# Side-chain changes in a nanobody against a bacterial DUF86 protein

The target is a bacterial DUF86 domain-containing protein: MRRYYYMQNNRNAYVLRCIISYCNDISETIHRFGDDYTVFKQDSVYKNATALCVLQIGELTTHLTDDFKQSYTGIPWTQIKALRNIVAHNYGKIDDESLWETITSDIPELKDYCSSIIKQFNSDA

The starting binder is a nanobody (VHH): QLQLVESGGGLVQAGGSMRLSCAASRNVSASPMGWHRQAPGKQRELVAKIGNIFTHYADSVKGRFTISRDNTKNTVYLQMNSLKVEDTAVYYCAARDPEYNRYYWGQGTQVTVSS

Folding the sequences together gives this model.
């Protein structure tokens, strides 16, 4: 029981840190290219960089344990997993408006939430 | 092809409450929906939106307005409490239709707040 919880916490903490790292990459990309939707819409390198980060964040949530997700219901984990639908398989058409809304409105809040959980893990240690 | 029909607007006294509804012609329950408003002589601004992950509110309406969704009716609501004269505007529903990869807008409903 106790060693199982330590292994689960280490795994969940690692995954959260990876999610935060991708959130930071999104923030850095916005800083580098510009916080302007017109610029974003017309620049495939900008769009592709942020789309990759969003896809990876969604995939990483599948590696969180079920017990963890049940403990942190303030994050809609299923909706984060579904983010791939913004960037996947529109025959080369990324949903630019939806991706922009996600990276500018949702991702900062997700980073703050994940960061607060990491701080709680450290306090409990 | 997505049609949005707003209802619930009208005249209300300052301090009062009003609820707007927006019915979608198709199921868009997995997609962002929200409300924008345009006051006379001003640009259209976001009021509240159910986004891809979180729900978002303009700073001017936080704590007073609540957006909600009933997926069984393909309808989004805006509950407006503690209304101010500054809330007077045409309110537009917007929803993302993933089938056509773009936002659709309603025709708008007038909200007038009198002092």
């Amino acid at each position: 029981m106790r060693r199982y919880y330590y292994m689960q916490n280490n795994r969940n903490a690692y995954v959260l840190r990876c999610i935060i790292s991708y959130c930071n990459d999104i923030s850095e990309t916005i800083h580098r290219f510009g916080d302007d939707y017109t610029v974003f819409k017309q620049d495939s390198v900008y769009k592709n960089a942020t789309a990759l980060c969003v896809l990876q964040i969604g995939e990483l949530t599948t590696h969180l344990t079920d017990d963890f997700k049940q403990s942190y219901t303030g994050i809609p984990w299923t909706q984060i997993k579904a983010l791939r639908n913004i960037v996947a398989h529109n025959y080369g058409k990324i949903d630019d408006e939806s991706l922009w809304e996600t990276i500018t409105s949702d991702i900062p809040e997700l980073k703050d939430y994940c960061s607060s959980i990491i701080k709680q893990f450290n306090s409990d240690a | 092809q997505l049609q949005l029909v707003e209802s619930g607007g009208g005249l209300v006294q300052a301090g009062g409450s009003m609820r707007l509804s927006c019915a979608a012609s198709r199921n868009v329950s997995a997609s962002p929906m929200g409300w924008h408003r345009q006051a006379p002589g001003k640009q259209r601004e976001l009021v509240a939106k159910i986004g891809n992950i979180f729900t978002h509110y303009a700073d001017s309406v936080k704590g007073r307005f609540t957006i909600s969704r009933d997926n069984t009716k393909n309808t989004v609501y805006l509950q407006m409490n503690s209304l101010k004269v500054e809330d007077t505007a045409v309110y537009y529903c917007a929803a993302r239709d993933p089938e056509y990869n773009r936002y659709y807008w309603g025709q708008g409903t007038q909200v007038t707040v009198s002092s």

The largely helical target site combines a hydrophobic patch (Pro76, Ile80, Leu83, Leu110) with acidic residues, including Glu101, Asp106 and Glu109. The binder meets it mainly through its CDR2 and CDR3 loops. Numbering is sequential along each chain and follows no antibody scheme.

All structures and binding outcomes here are computer predictions, not measurements. Each trial changes the current lead, initially the starting binder.

## Trial 1: Ile53→Lys, His56→Leu

Problem: In CDR2, Ile53 contacts target Pro76, Ile80, Leu83 and Asp106, while His56 hydrogen-bonds to target Asp106. Would Ile53→Lys with His56→Leu be preferred over the current lead?

Solution: No, the lead is predicted to bind far better. No reliable pose emerges, but burying a charge among hydrophobic residues and losing a hydrogen bond could both hurt.

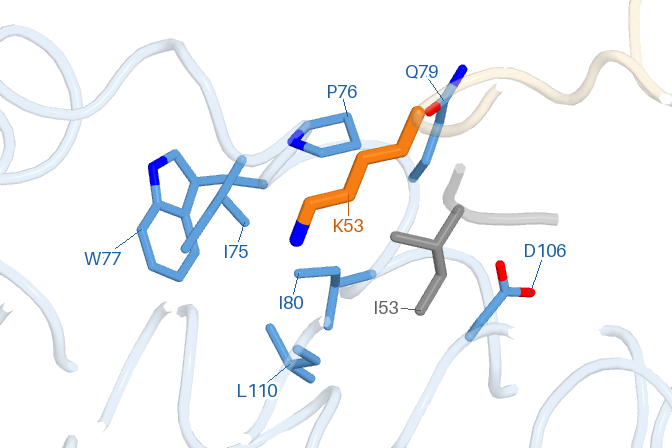
Ile53→Lys on the earlier design's pose near target Pro76 and Ile80, with the old side chain gray, the new one orange and target residues blue. Dashes in these pictures mark polar contacts in a single prediction; some don't hold up in repeat predictions, and the text doesn't count them.

## Trial 2: Phe54→Glu, Asn101→His

Problem: CDR2's Phe54 rests against target Pro76, Asp106, Glu109 and Leu110, and CDR3's Asn101 against target Asp95. Does Phe54→Glu with Asn101→His improve recognition?

Solution: No, predicted recognition worsens sharply. The pose is uncertain, though glutamate would plausibly be repelled by its acidic neighbors.

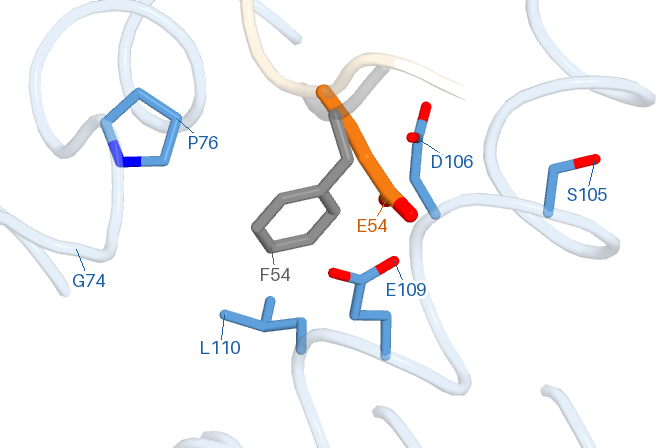
Phe54→Glu on the earlier design's pose, near target Asp106 and Glu109.

## Trial 3: Ile53→His, Asn101→His

Problem: Binder Ile53 occupies the hydrophobic patch, and Asn101 touches target Asp95. Judge Ile53→His with Asn101→His: does binding drop?

Solution: Yes, predicted binding drops, leaving no dependable pose. A polar ring may suit the patch poorly, but either change could be responsible.

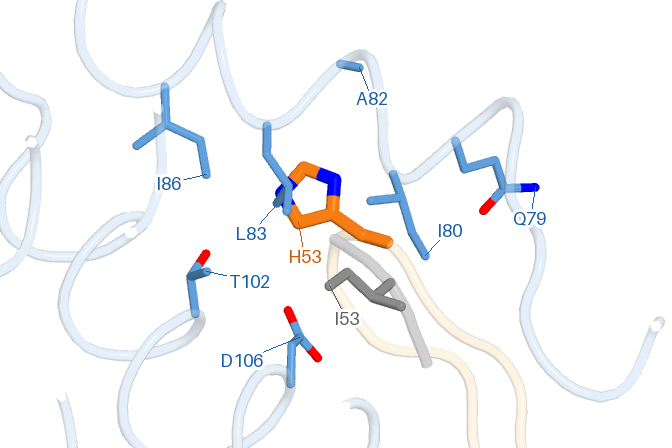
Ile53→His beside target Ile80 and Leu83.

## Trial 4: Ile53→Tyr, Arg96→Lys

Problem: Binder Ile53 meets target Ile80 and Leu83, while CDR3's Arg96 forms a salt bridge with target Asp95. Would Ile53→Tyr with Arg96→Lys be preferred?

Solution: No, the current lead is expected to bind better. The variant cannot be placed reliably. Lysine keeps the positive charge, so tyrosine's bulk is the likelier problem.

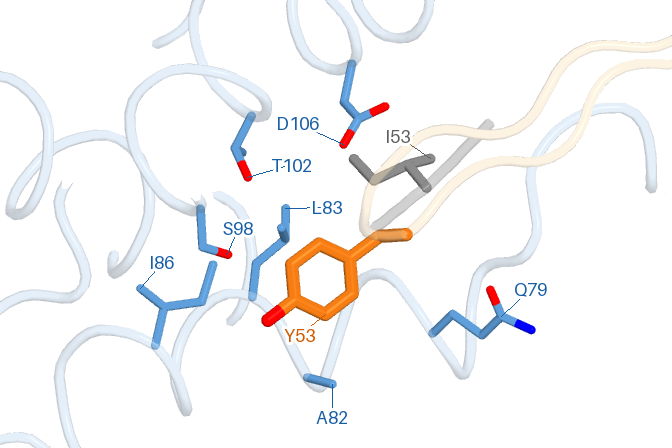
Ile53→Tyr beside target Leu83 and Ile86.

## Trial 5: Phe54→Lys

Problem: The binder's Phe54 ring lies against target Pro76 and Leu110. Does Phe54→Lys confer improved recognition?

Solution: No, modelled recognition worsens. The new contacts are uncertain, but a positive charge near the target's acids apparently cannot replace the ring's packing.

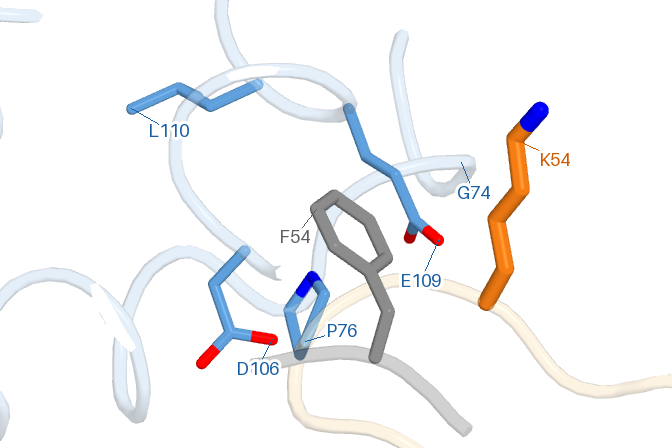
Phe54→Lys beside target Asp106 and Glu109.

## Trial 6: Ile53→Ser

Problem: Binder Ile53 nestles among target Pro76, Ile80 and Leu83. Judge Ile53→Ser: does binding drop?

Solution: Yes, computed binding drops, and the pose is unresolved. Serine is probably too small and polar to cover the patch.

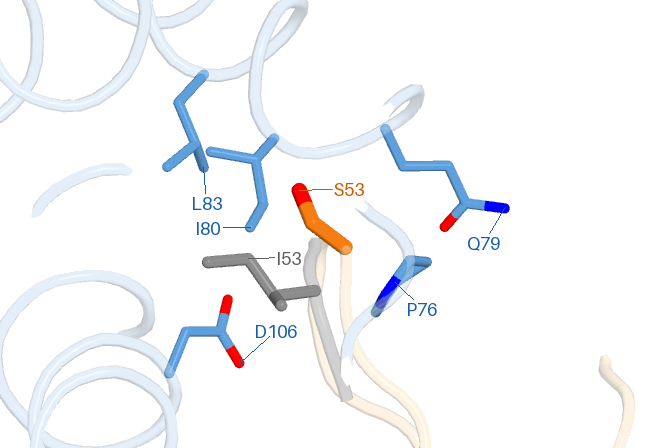
Ile53→Ser among target Pro76, Ile80 and Leu83.

## Trial 7: Lys49→Asn, Phe54→Val

Problem: CDR2's Lys49 forms a salt bridge with target Glu101, and Phe54 covers target Pro76 and Leu110. Would Lys49→Asn with Phe54→Val engage the target better?

Solution: No, the prediction favors the current lead. Without a trustworthy pose, the lost charge and the smaller hydrophobic surface are both possible causes.

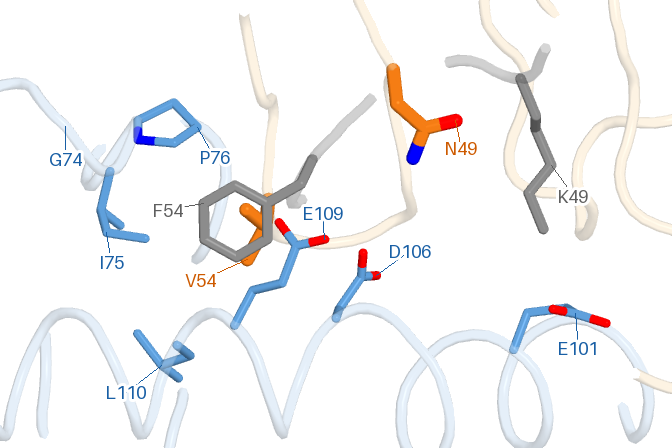
Phe54→Val and Lys49→Asn with target Pro76, Glu101 and Leu110.

## Trial 8: Lys49→His, His56→Val

Problem: Binder Lys49 pairs with target Glu101, and His56 contacts target Ser105 and Asp106. Does Lys49→His with His56→Val improve recognition?

Solution: No, predicted recognition worsens. The binder's placement is unclear, but mostly neutral histidine and nonpolar valine are probably poorer partners for these acids.

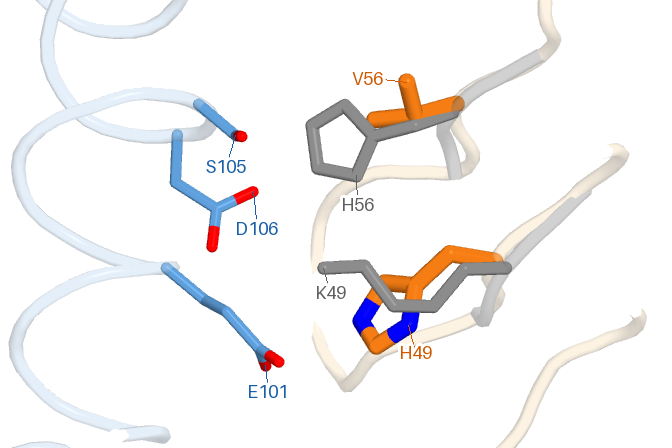
His56→Val and Lys49→His on the earlier design's pose, near target Glu101 and Asp106.

## Trial 9: Ile53→Leu, His56→Thr

Problem: Binder Ile53 covers the hydrophobic patch, and His56 hydrogen-bonds to target Asp106. Judge Ile53→Leu with His56→Thr: does binding drop?

Solution: No, predicted binding holds about steady, and the current lead stays. Leu53 contacts target Gln79, Ile80, Leu83 and Asp106, while Thr56 hydrogen-bonds to target Glu109. Each seems to offer comparable chemistry.

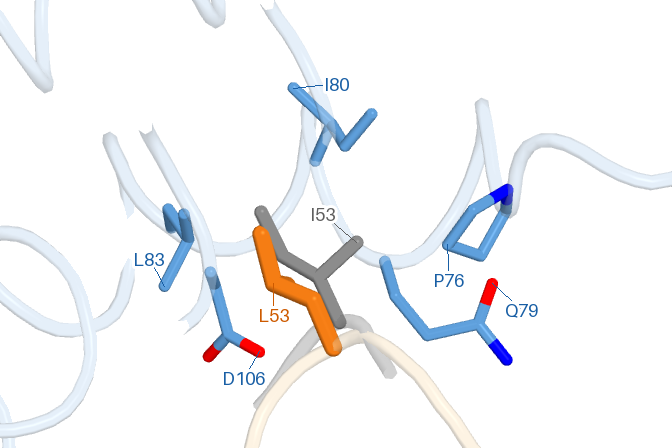
Ile53→Leu beside target Gln79, Ile80 and Leu83.

## Trial 10: Phe54→His

Problem: Binder Phe54 touches target Pro76, Asp106, Glu109 and Leu110. Would Phe54→His be preferred over the current lead?

Solution: No, the lead is predicted to bind far better. No convincing pose is found. A ring alone appears insufficient, suggesting that phenylalanine's hydrophobicity matters.

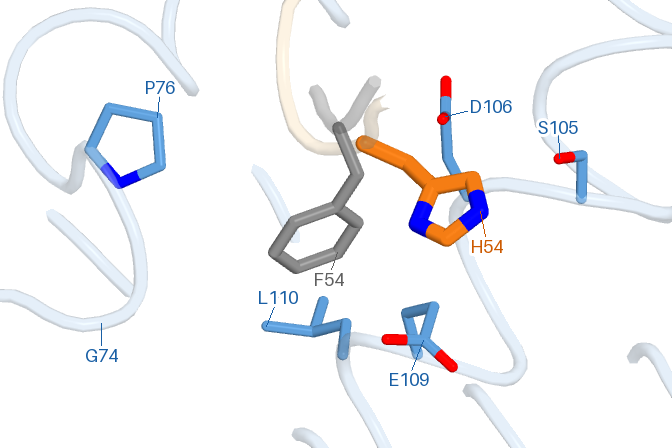
Phe54→His beside target Pro76 and Leu110.

## Trial 11: Ile53→Arg, Tyr103→His

Problem: Binder Ile53 sits in the hydrophobic patch, and CDR3's Tyr103 hydrogen-bonds to target Glu101. Does Ile53→Arg with Tyr103→His improve recognition?

Solution: No, computed recognition worsens greatly, with no reliable pose. Arginine probably fits the patch badly, and the shorter histidine may miss the hydrogen bond.

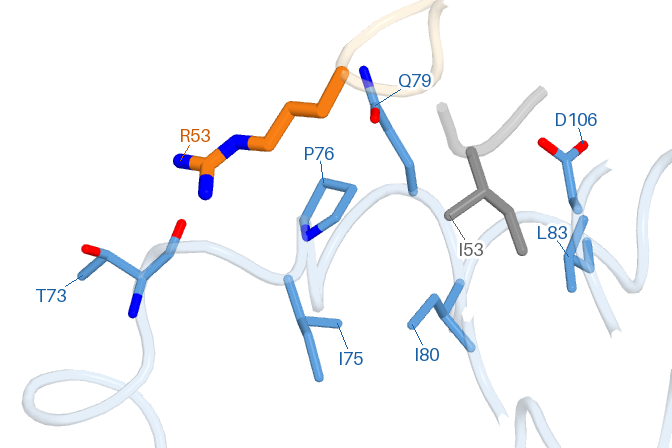
Ile53→Arg on the earlier design's pose, near target Pro76 and Ile80.

## Trial 12: Phe54→Lys, Tyr103→Arg

Problem: Binder Phe54 contacts target Pro76 and Leu110, while Tyr103 leans on target Glu101. Judge Phe54→Lys with Tyr103→Arg: does binding drop?

Solution: Yes, predicted binding drops. The geometry is uncertain, but added positive charge seemingly cannot make up for lost aromatic packing, even on this acidic surface.

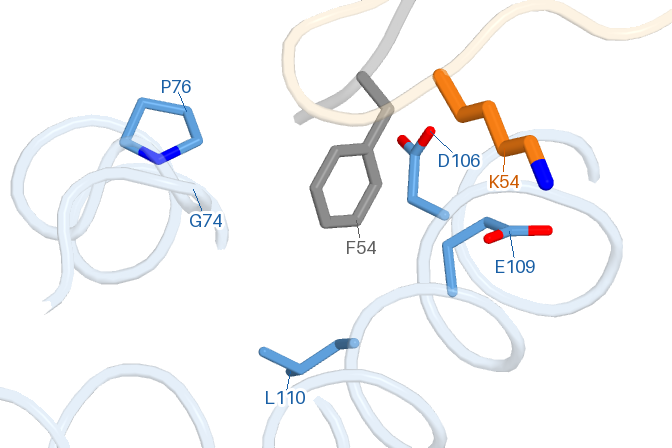
Phe54→Lys near target Pro76 and Glu109.

## Trial 13: Ile53→Leu, Arg96→Lys

Problem: Binder Ile53 meets the hydrophobic patch, and Arg96 pairs with target Asp95. Would Ile53→Leu with Arg96→Lys be preferred over the current lead?

Solution: No; neither is predicted to bind better, so the lead stays. Leu53 retains target Ile80 and Leu83, while Lys96 only grazes target Trp100. The lost salt bridge may contribute little.

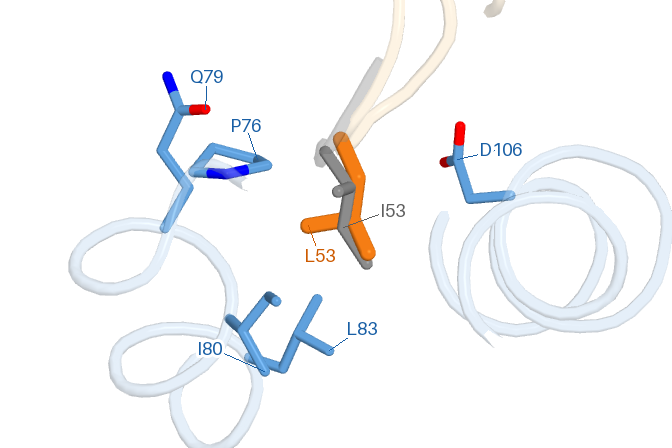
Ile53→Leu near target Ile80 and Leu83.

## Trial 14: Gly51→Thr

Problem: CDR2's Gly51 makes no consistent contact with the target. Does Gly51→Thr confer improved recognition?

Solution: Yes, predicted recognition improves greatly, and this variant becomes the current lead. Thr51 hydrogen-bonds to target Asp106, which gives up its bond to the binder's Phe54 backbone. Binder Phe54, Arg96 and Pro98 gain packing against target Tyr113, Glu101 and Glu97, respectively. Threonine may both anchor and stiffen the loop, seating the wider interface.

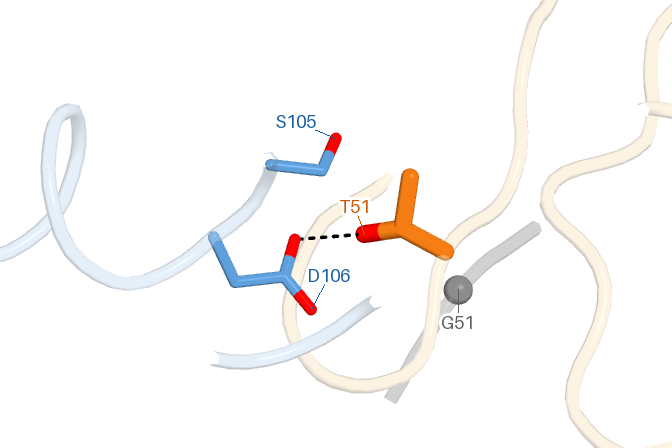
Gly51→Thr beside target Ser105 and Asp106.

## Trial 15: Asn52→Gln, Ile53→Val

Problem: CDR2's Asn52 hydrogen-bonds to target Ser98 and Thr102, and Ile53 covers the hydrophobic patch. Both backbones bond to target Asp106. Judge Asn52→Gln with Ile53→Val: does binding drop?

Solution: No, modelled binding climbs, and both changes join Thr51 in the current lead. Gln52 keeps the bonds to target Ser98 and Thr102 and adds packing against that serine. Val53 holds target Pro76 and Leu83 but loses Ile80, and both backbone bonds to Asp106 disappear. Glutamine's reach may help, though the contacts do not fully explain the gain.

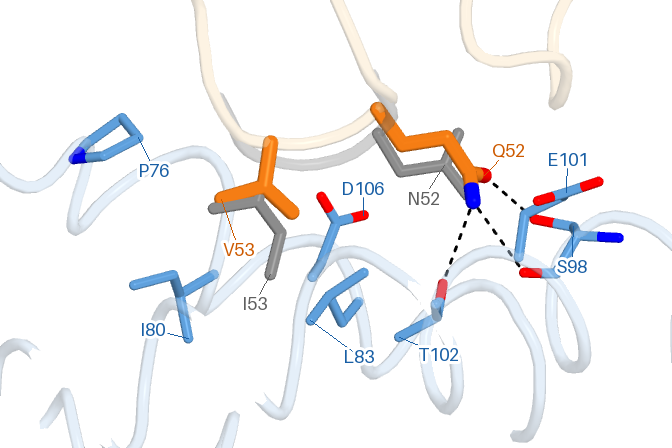
Asn52→Gln and Ile53→Val with target Leu83, Ser98 and Thr102.

## Trial 16: Ser31→Lys

Problem: CDR1's Ser31 hydrogen-bonds to target Glu97. Would Ser31→Lys be preferred over the current lead?

Solution: No; the two are expected to bind about equally, so serine stays. Lys31 forms a salt bridge with target Glu97, perhaps merely trading one polar contact for another.

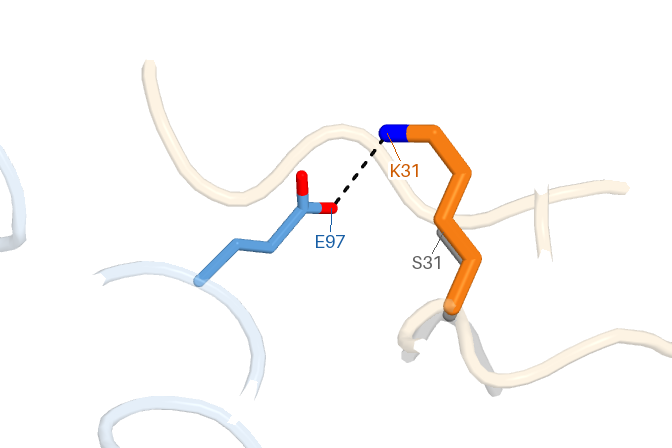
Ser31→Lys beside target Glu97.

## Trial 17: Pro98→Trp, Glu99→Ile

Problem: In CDR3, Pro98 rests against target Tyr37 and Glu97, and Glu99 forms a salt bridge with target Lys41. Does Pro98→Trp with Glu99→Ile improve recognition?

Solution: No, predicted recognition worsens, and neither change is kept. Trp98 additionally reaches target Trp100 and Glu101, and Ile99 touches target Tyr37. However, the Lys41 bridge is lost, as is one between binder Arg96 and target Glu101. These losses, and perhaps that of proline's rigidity, may outweigh the added packing.

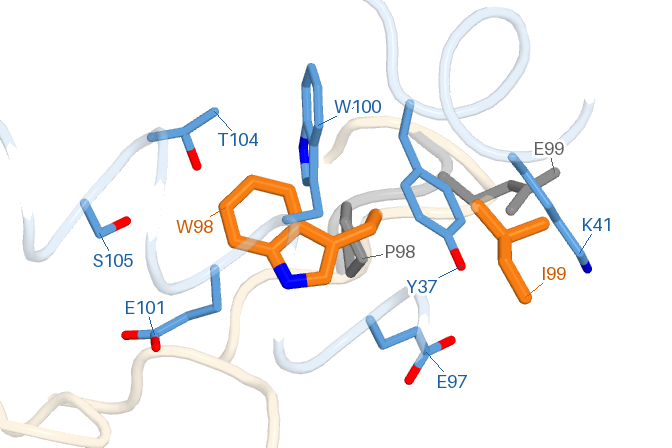
Pro98→Trp and Glu99→Ile with target Tyr37, Lys41 and Trp100.

## Trial 18: His56→Asn, Arg96→His

Problem: In the current lead, His56 hydrogen-bonds to target Glu109, while Arg96 forms a salt bridge with target Glu101 and a hydrogen bond with target Thr104. Judge His56→Asn with Arg96→His: does binding drop?

Solution: No, predicted binding climbs steeply, and both changes are kept. Asn56 hydrogen-bonds to target Glu109, and His96 to target Glu101. Smaller side chains may fit more easily, but the contacts neither explain so large a gain nor show which change supplies it.

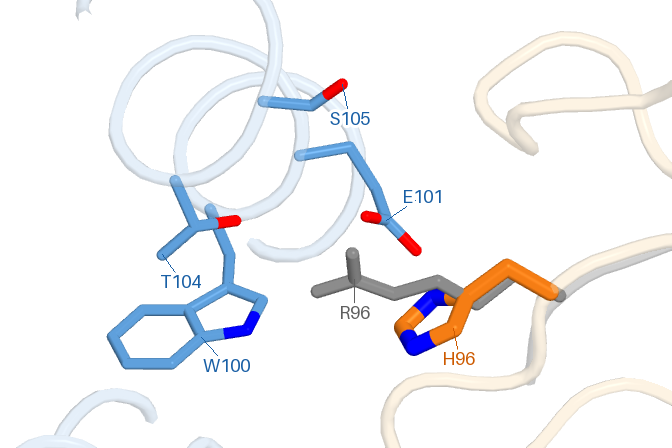
Arg96→His beside target Glu101 and Thr104.

## What this target wants from a binder

The best design overall carries Gly51→Thr, Asn52→Gln, Ile53→Val, His56→Asn and Arg96→His. It has a confidently modelled interface and is predicted to bind far better than the start.

Its sequence is: QLQLVESGGGLVQAGGSMRLSCAASRNVSASPMGWHRQAPGKQRELVAKITQVFTNYADSVKGRFTISRDNTKNTVYLQMNSLKVEDTAVYYCAAHDPEYNRYYWGQGTQVTVSS

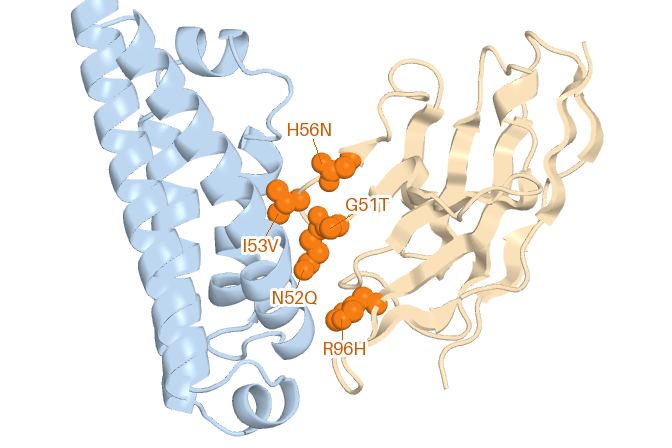
The whole final complex, with the target pale blue, the binder pale orange and side chains that differ from the start as orange spheres.

The predictions favor a hydrophobic center in CDR2, with an aliphatic residue such as valine at 53 against target Leu83, and phenylalanine at 54 against target Pro76, Leu110 and Tyr113. Around it they favor neutral hydrogen-bonding side chains: Thr51 for target Asp106, Gln52 for target Ser98 and Thr102, and Asn56 for target Glu109. In CDR3, they favor His96 facing target Glu101, with Pro98 and Glu99 retained against target Tyr37 and Lys41. Of the changes kept, only Gly51→Thr is tested alone.

The predictions argue against charged, polar or aromatic residues at binder position 53, replacing Phe54, and trading CDR3's salt bridges for hydrophobic bulk. Although the site is acidic, no variant that adds positive charge improves predicted binding.